Student: The target is a ketosteroid isomerase-related protein from Actinomycetes: MSAIRTTITPADVAHRWAAAWSAPTPDAFVDLYAEDGEYFDVTFGVRRRGHDLIATRHRLWHAAVSDCGMTVDDVHTGDGFVVVEVTGRGTFSGDDLGGGKMKATGKPFSGRSVAVLVLNPELEIVSCREYYDRAVMPGGAATPFGE

The starting antibody Fv, numbered sequentially along each chain, is: VH: EVKLHQSGAELVNPGASVKISCKAPGYTRKKQIIEWVKQRPGHGLEWIGEIDIKDGATNYNEKFKDKATFTADTSSNTAYMQLSSLTSDDSAVYYCAKPLLTYWGQGTTVTVSS VL: DIELTQSPSSMYASLGERVTITCKASQDVNKHLNWFQQKPGKSPKTLIYHASWLADGVPSRFSGSGSGQDYSLIISSLEFEDMGIYYCLQLNDTTATFGGGTKLELK

A model of the two together, with the target as the first chain:
Amino acid sequence: MSAIRTTITPADVAHRWAAAWSAPTPDAFVDLYAEDGEYFDVTFGVRRRGHDLIATRHRLWHAAVSDCGMTVDDVHTGDGFVVVEVTGRGTFSGDDLGGGKMKATGKPFSGRSVAVLVLNPELEIVSCREYYDRAVMPGGAATPFGE
Amino acid sequence: EVKLHQSGAELVNPGASVKISCKAPGYTRKKQIIEWVKQRPGHGLEWIGEIDIKDGATNYNEKFKDKATFTADTSSNTAYMQLSSLTSDDSAVYYCAKPLLTYWGQGTTVTVSS
Amino acid sequence: DIELTQSPSSMYASLGERVTITCKASQDVNKHLNWFQQKPGKSPKTLIYHASWLADGVPSRFSGSGSGQDYSLIISSLEFEDMGIYYCLQLNDTTATFGGGTKLELK
């Protein structure tokens, strides 16, 4: 009748975090965070604390990027945290990003990112720091490095 | 500081009922689960069950299904446990705790008179 | 229900000694295992959650380890304030269960 407690692992949180970016609404994404949790987009230098602001980040992303998805490349667990390596994909076809500084290209992109997820005892995300190359995402394709 | 505050000690007659409260601070989470634990002298700790204050969902240890009833008042962030048909075996300290028993209330002593 | 067997049930140890308390589960609990300390007349205090994560405010001489069915609580150098009863708890099942406790006394 009721299923209050889950038996998920820290690695399960990482997989759910990546999958929730693909969901059309922010519910699954914000539900992973503690109510006072923080999402820090390190590349843009933007912090969003609390479910309302974290939901706004998800909505802005989906308003800019159609068919977005994120696949997990690797997961590394430690005491109180998880690191997830992901490949993000989508088409930058909607709203501009970065307060209008990054214009929608209409083109598909694919890029790698890394997120550090700090977890509380209930395995909620209290802090997420996401690192990625702005030149690649959004609006770029993966660019081979010379040499 | 985040603490759980429980109601005071109870001295009750056999066959009666008692209701213990556990006030949780804050109303900021989508889930707010309270765990209930029994400790009789010489018997260690027994998990009674849990309740989500936000939606009233419950999960009972089968041993206590006919003894304990959980309720909650979402507006006051307070969980309640009612113990019914009290016997001397119900004389114990009862704790509430946060999910995964990460933080414990101060305990409520229930004494069933002989 | 998942049974937890703590060993030893009681022990004596000297100040500065390394102390190890074990908790064996009847089935895999997937690191959903917490450790508590209880002193007489006090509420239990959480030491370790998720097998190895040290709770806030707990001295670094405490540590936890283990996986599957076998878990340990370790005190690297015993202090006088560490006397009390230690419990493990599994939360992998819909019914949570405690170990029987380990009483730690000064030799």

Where does it sit?

Tutor: Structures and binding effects here are all computed, with no experimental measurement behind them. Both chains meet the target's N-terminal stretch around Ile4 and Arg5. Heavy-chain CDR-H1 faces target Asp31, Glu35 and Glu124, while light-chain CDR-L2 covers a patch around target Pro10, Asp79 and Leu123.

Student: The first step pairs heavy-chain E50Y with light-chain N92H. Glu50, in CDR-H2, lies against target Ile4 and salt-bridges Arg5; Asn92 grazes target Thr7. What happens?

Tutor: It comes out far behind in the prediction, with no reliable placement on the target. Trading the charge beside Arg5 for a bulky ring is a plausible cause, though the mutations aren't separated.

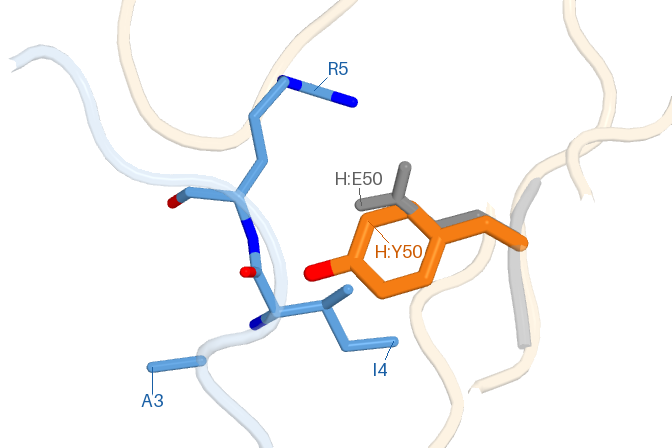
Heavy-chain E50Y, overlaid on the earlier pose near target Ile4 and Arg5, with the old side chain gray, the new one orange and target residues blue. These views use one predicted model apiece and draw its polar contacts as dashes; the description keeps to bonds found in a majority of the models.

Student: What about heavy-chain Y27N with light-chain N30Y? Tyr27 only brushes target Glu35, and Asn30 target Thr9.

Tutor: This is expected to be a much weaker binder, and its position is uncertain. Such faint original contacts don't explain the loss.

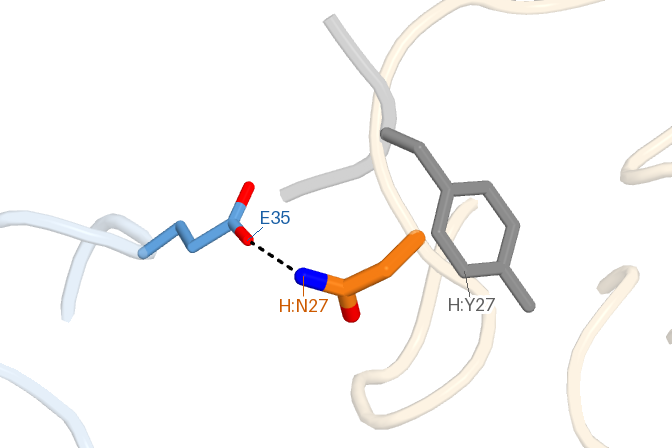
Heavy-chain Y27N beside target Glu35.

Student: Next come heavy-chain R29S and I33S with light-chain T94E. Arg29 salt-bridges target Glu124, Ile33 rests against target Ile4, and Thr94's backbone hydrogen-bonds to target Arg5.

Tutor: They are expected to hurt badly, and no dependable pose emerges. Giving up a positive charge and a hydrophobic contact together may be too much.

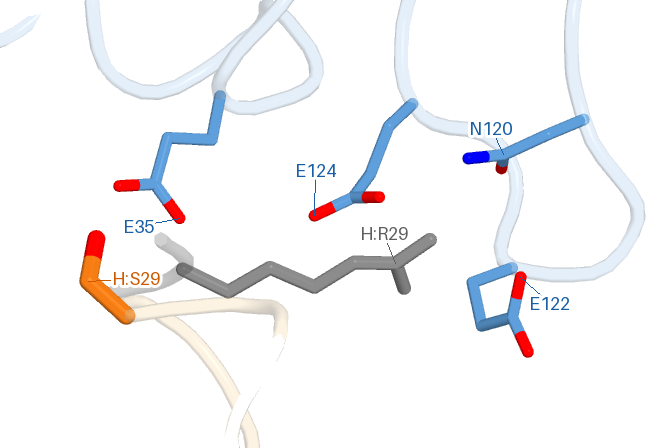
Heavy-chain R29S with target Glu35, Glu122 and Glu124.

Student: And heavy-chain P99G with light-chain S52T? Pro99, in CDR-H3, skims target Glu122; Ser52 hydrogen-bonds to target Asp79.

Tutor: The pair comes out ahead in the prediction and becomes the incumbent. Thr52 keeps the hydrogen bond, and Gly99 lightly touches target Pro121 and Glu122. Heavy-chain Lys30 swaps its salt bridge from target Asp31 to Glu124, which Arg29 releases, and heavy-chain Ile33 reaches target Arg5. Glycine may let the loop settle, but either mutation could be responsible.

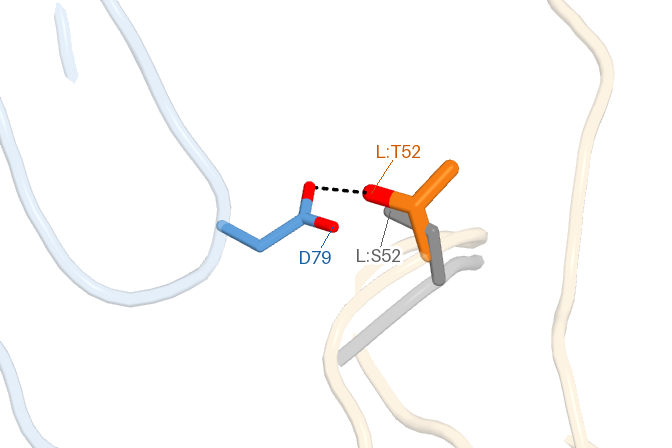
Light-chain S52T beside target Asp79.

Student: Suppose we add heavy-chain E35A and G99V. The binder's Glu35 salt-bridges target Arg5, and Gly99 has just those light touches.

Tutor: That is predicted to bind more weakly. Ala35 makes no lasting contact, Val99 only grazes target Arg5 and Glu122, and heavy-chain Leu100 leaves Arg5. Less support around that arginine is the likely cost.

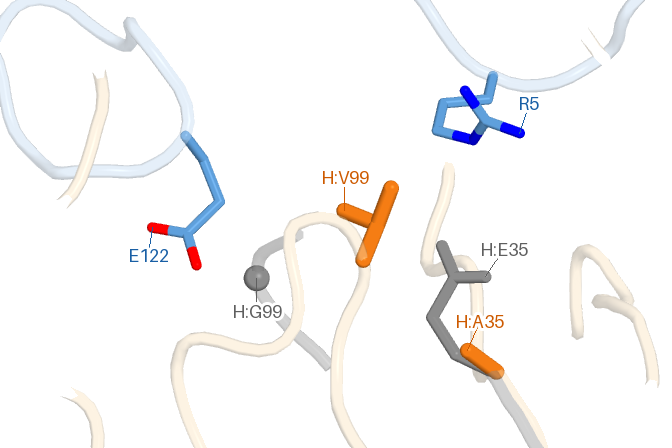
Heavy-chain G99V and E35A near target Arg5 and Glu122, with the old binder overlaid on the new pose.

Student: How about heavy-chain R29L and E50D with light-chain W53L? Arg29 now just brushes target Glu35, and Glu50 holds Ile4 and Arg5. Trp53 covers target Pro10, Asp79, Gly80, Leu119 and Leu123.

Tutor: The design falls far behind in the prediction and cannot be placed reliably. Aspartate has less reach than glutamate and leucine less surface than tryptophan, so both contact areas may suffer.

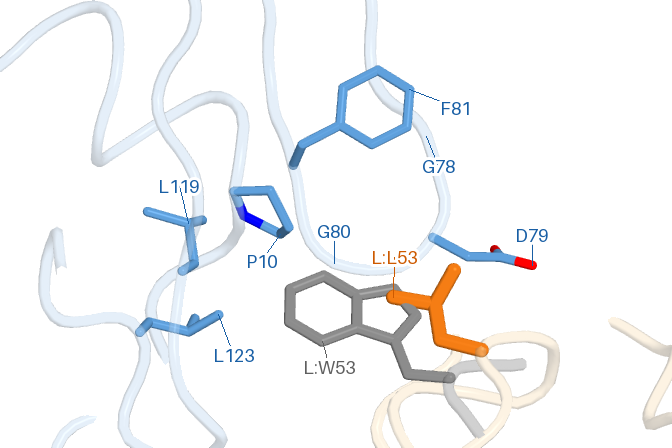
Light-chain W53L overlaid on the earlier pose, near target Pro10, Asp79, Leu119 and Leu123.

Student: What of light-chain N30R and Y49R? Asn30 skims target Thr9, and the framework residue Tyr49 leans on target Pro121.

Tutor: They are expected to hurt. Arg30 adds hydrogen bonds to target Thr7, and Arg49 still meets Pro121. However, light-chain His50 shifts toward target Pro10, losing Leu123 and its hydrogen bond to the Pro121 backbone. That may outweigh the gains.

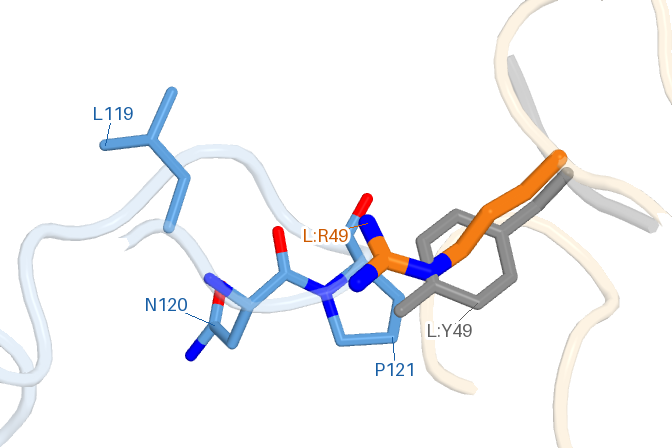
Light-chain Y49R with target Leu119, Asn120 and Pro121.

Student: Now take heavy-chain A57K with light-chain H32K and N92Q. Ala57 grazes target Ile4 and Asn92 target Thr7. His32 lies against Thr7 and hydrogen-bonds to its backbone.

Tutor: This is predicted to bind more tightly, and all three carry forward. Lys32 keeps the backbone bond, Lys57 still only grazes Ile4, and Gln92 has no steady partner. Heavy-chain Glu50 gains a hydrogen bond to the Ile4 backbone, so the benefit may be indirect; no single mutation can claim it.

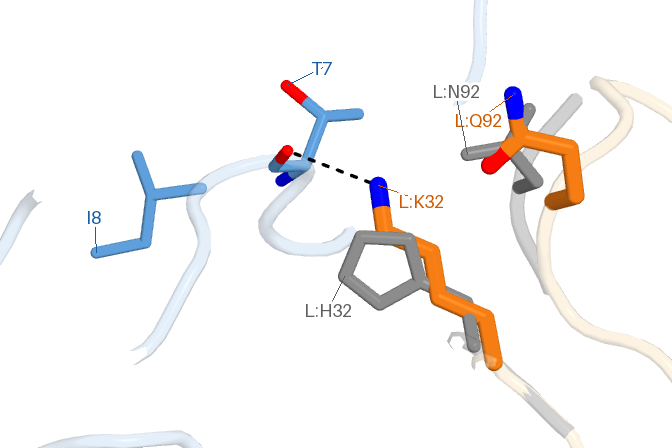
Light-chain H32K and N92Q near target Thr7 and Ile8.

Student: What if heavy-chain Y27N comes with light-chain W53R? Tyr27 still brushes target Glu35, and Trp53 spans its patch.

Tutor: A much weaker binder is expected. Asn27's backbone hydrogen-bonds to target Glu35. Arg53 keeps target Asp79 and Gly80 and bonds to the Leu119 backbone, but abandons Pro10 and Leu123. That hydrophobic surface probably prefers a broad ring, although Asn27 may share the blame.

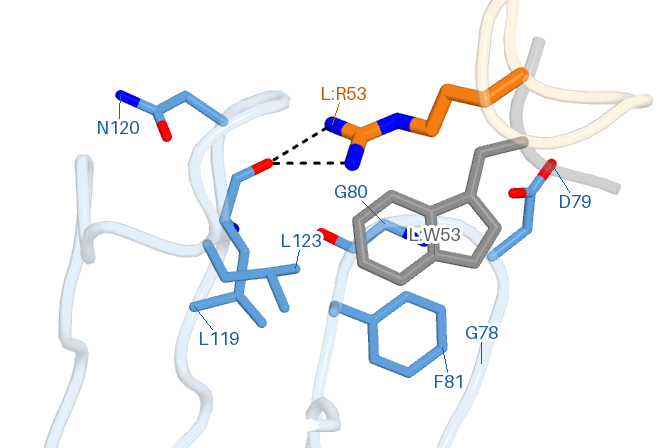
Light-chain W53R with target Asp79, Gly80, Leu119 and Leu123.

Student: Consider heavy-chain E50D, T58L and L100Q. Glu50 grips target Ile4 and Arg5, Thr58 skims Ile4, and Leu100 lies against target Arg5 and Glu122.

Tutor: These come out behind in the prediction. Asp50 hardly reaches Arg5, Leu58 makes no steady contact, and Gln100 retains only Glu122. Heavy-chain Glu35 forms a salt bridge with Arg5, apparently without compensating. Charge alone seems insufficient at position 50; length probably matters too.

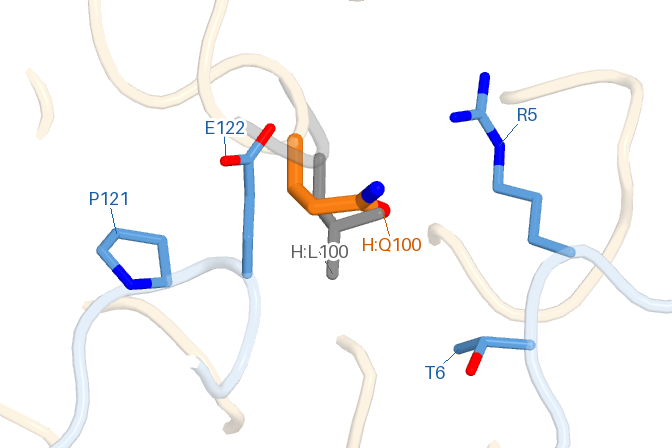
Heavy-chain L100Q with target Arg5, Thr6 and Glu122.

Student: And heavy-chain E50I and G99Y with light-chain A96I? Glu50 has that same grip, Gly99 grazes target Pro121 and Glu122, and Ala96 grazes target Arg5.

Tutor: Predicted binding is far weaker. All three new side chains nestle against the target, but Ile50 cannot make glutamate's salt bridge or hydrogen bond, and light-chain His50 loses target Pro121 and Leu123. Extra bulk seems a poor substitute for those contacts.

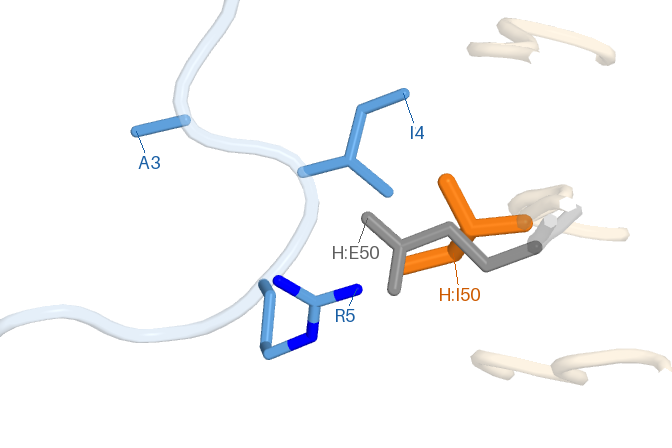
Heavy-chain E50I with target Ala3, Ile4 and Arg5.

Student: Then heavy-chain Y27R and L101I? Tyr27 brushes target Glu35, and Leu101 has no stable contact.

Tutor: They are expected to help, giving a new incumbent. Neither position changes its contacts, though heavy-chain Lys30 gains a hydrogen bond to the target Tyr33 backbone. Unlike asparagine, arginine adds positive charge near an acidic surface, which may suit it, but the contacts don't settle the cause.

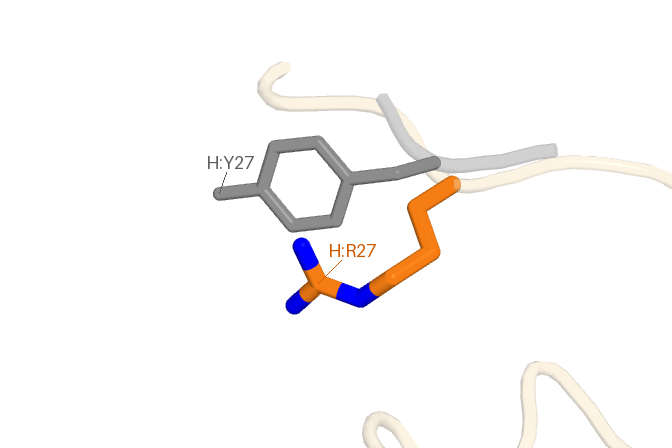
Heavy-chain Y27R, with no target residue close enough to be drawn.

Student: How do heavy-chain T28K and light-chain T94G fare? Thr28 hydrogen-bonds to target Glu35. Thr94 rests on target Met1 and Ser2, its backbone bonded to Arg5.

Tutor: The design is expected to be a weaker binder. Lys28 bonds to Glu35 through its backbone, and heavy-chain Arg27 gains salt bridges to target Glu122 and Glu124. But Gly94 merely skims Ala3 and Arg5, and heavy-chain Glu50 loses its Ile4 hydrogen bond. A looser hold on the N-terminus is the likely reason.

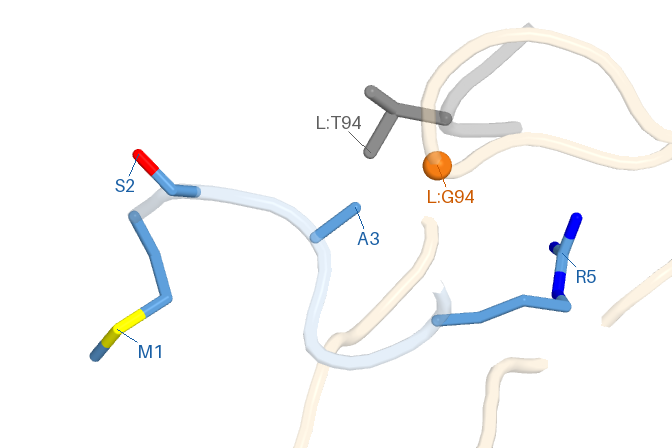
Light-chain T94G with target Met1, Ser2, Ala3 and Arg5.

Student: What about heavy-chain K57W with light-chain T52H and D93E? Lys57 grazes target Ile4, Thr52 hydrogen-bonds to target Asp79, and Asp93's backbone bonds to target Arg5.

Tutor: They finish far behind in the prediction. Trp57 reaches target Met1 and Ser2, and Glu93 keeps the backbone bond, but His52 loses the bond to Asp79. Heavy-chain Lys31 and Glu50 also lose their hydrogen bonds to Ile4, perhaps because tryptophan displaces the N-terminus.

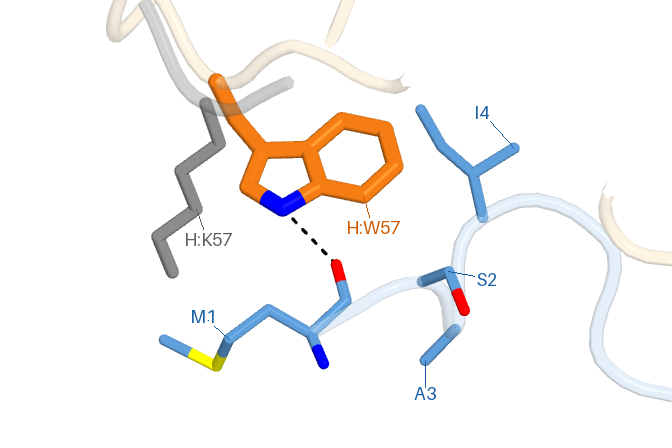
Heavy-chain K57W with target Met1, Ser2, Ala3 and Ile4.

Student: Which design is best overall?

Tutor: The one carrying heavy-chain Y27R, A57K, P99G and L101I with light-chain H32K, S52T and N92Q. It comes out far ahead of the start in the prediction, with a confidently modelled interface: VH: EVKLHQSGAELVNPGASVKISCKAPGRTRKKQIIEWVKQRPGHGLEWIGEIDIKDGKTNYNEKFKDKATFTADTSSNTAYMQLSSLTSDDSAVYYCAKGLITYWGQGTTVTVSS VL: DIELTQSPSSMYASLGERVTITCKASQDVNKKLNWFQQKPGKSPKTLIYHATWLADGVPSRFSGSGSGQDYSLIISSLEFEDMGIYYCLQLQDTTATFGGGTKLELK

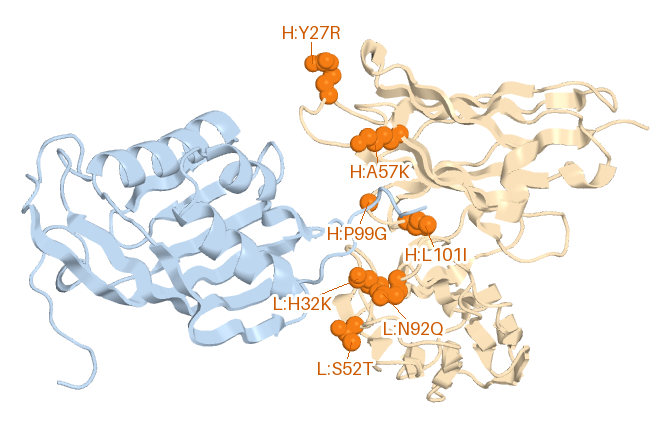
The final complex, with the target pale blue, the binder pale orange and side chains that differ from the start as orange spheres.

Student: So what does this target want?

Tutor: The predictions favor a close hold on target Ile4 and Arg5. Heavy-chain Glu50 supplies charge and reach, heavy-chain Ile33 and Leu100 add hydrophobic contact, and the backbones of light-chain Leu91, Asp93 and Thr94 hydrogen-bond to Arg5.

They also favor a broad aromatic at light-chain 53 over target Pro10, Leu119 and Leu123, a small hydroxyl side chain at light-chain 52 for target Asp79, and light-chain Tyr49 and His50 beside target Pro121. The acidic surface around target Glu35, Asp52 and Glu124 appears to suit heavy-chain Arg29 and Lys30.

Since mutations came in groups, these preferences are inferences. The predictions argue against shortening or neutralizing heavy-chain Glu50, enlarging heavy-chain Gly99, replacing light-chain Trp53 or Thr94, and gaining peripheral contacts at the expense of those on Ile4 and Arg5.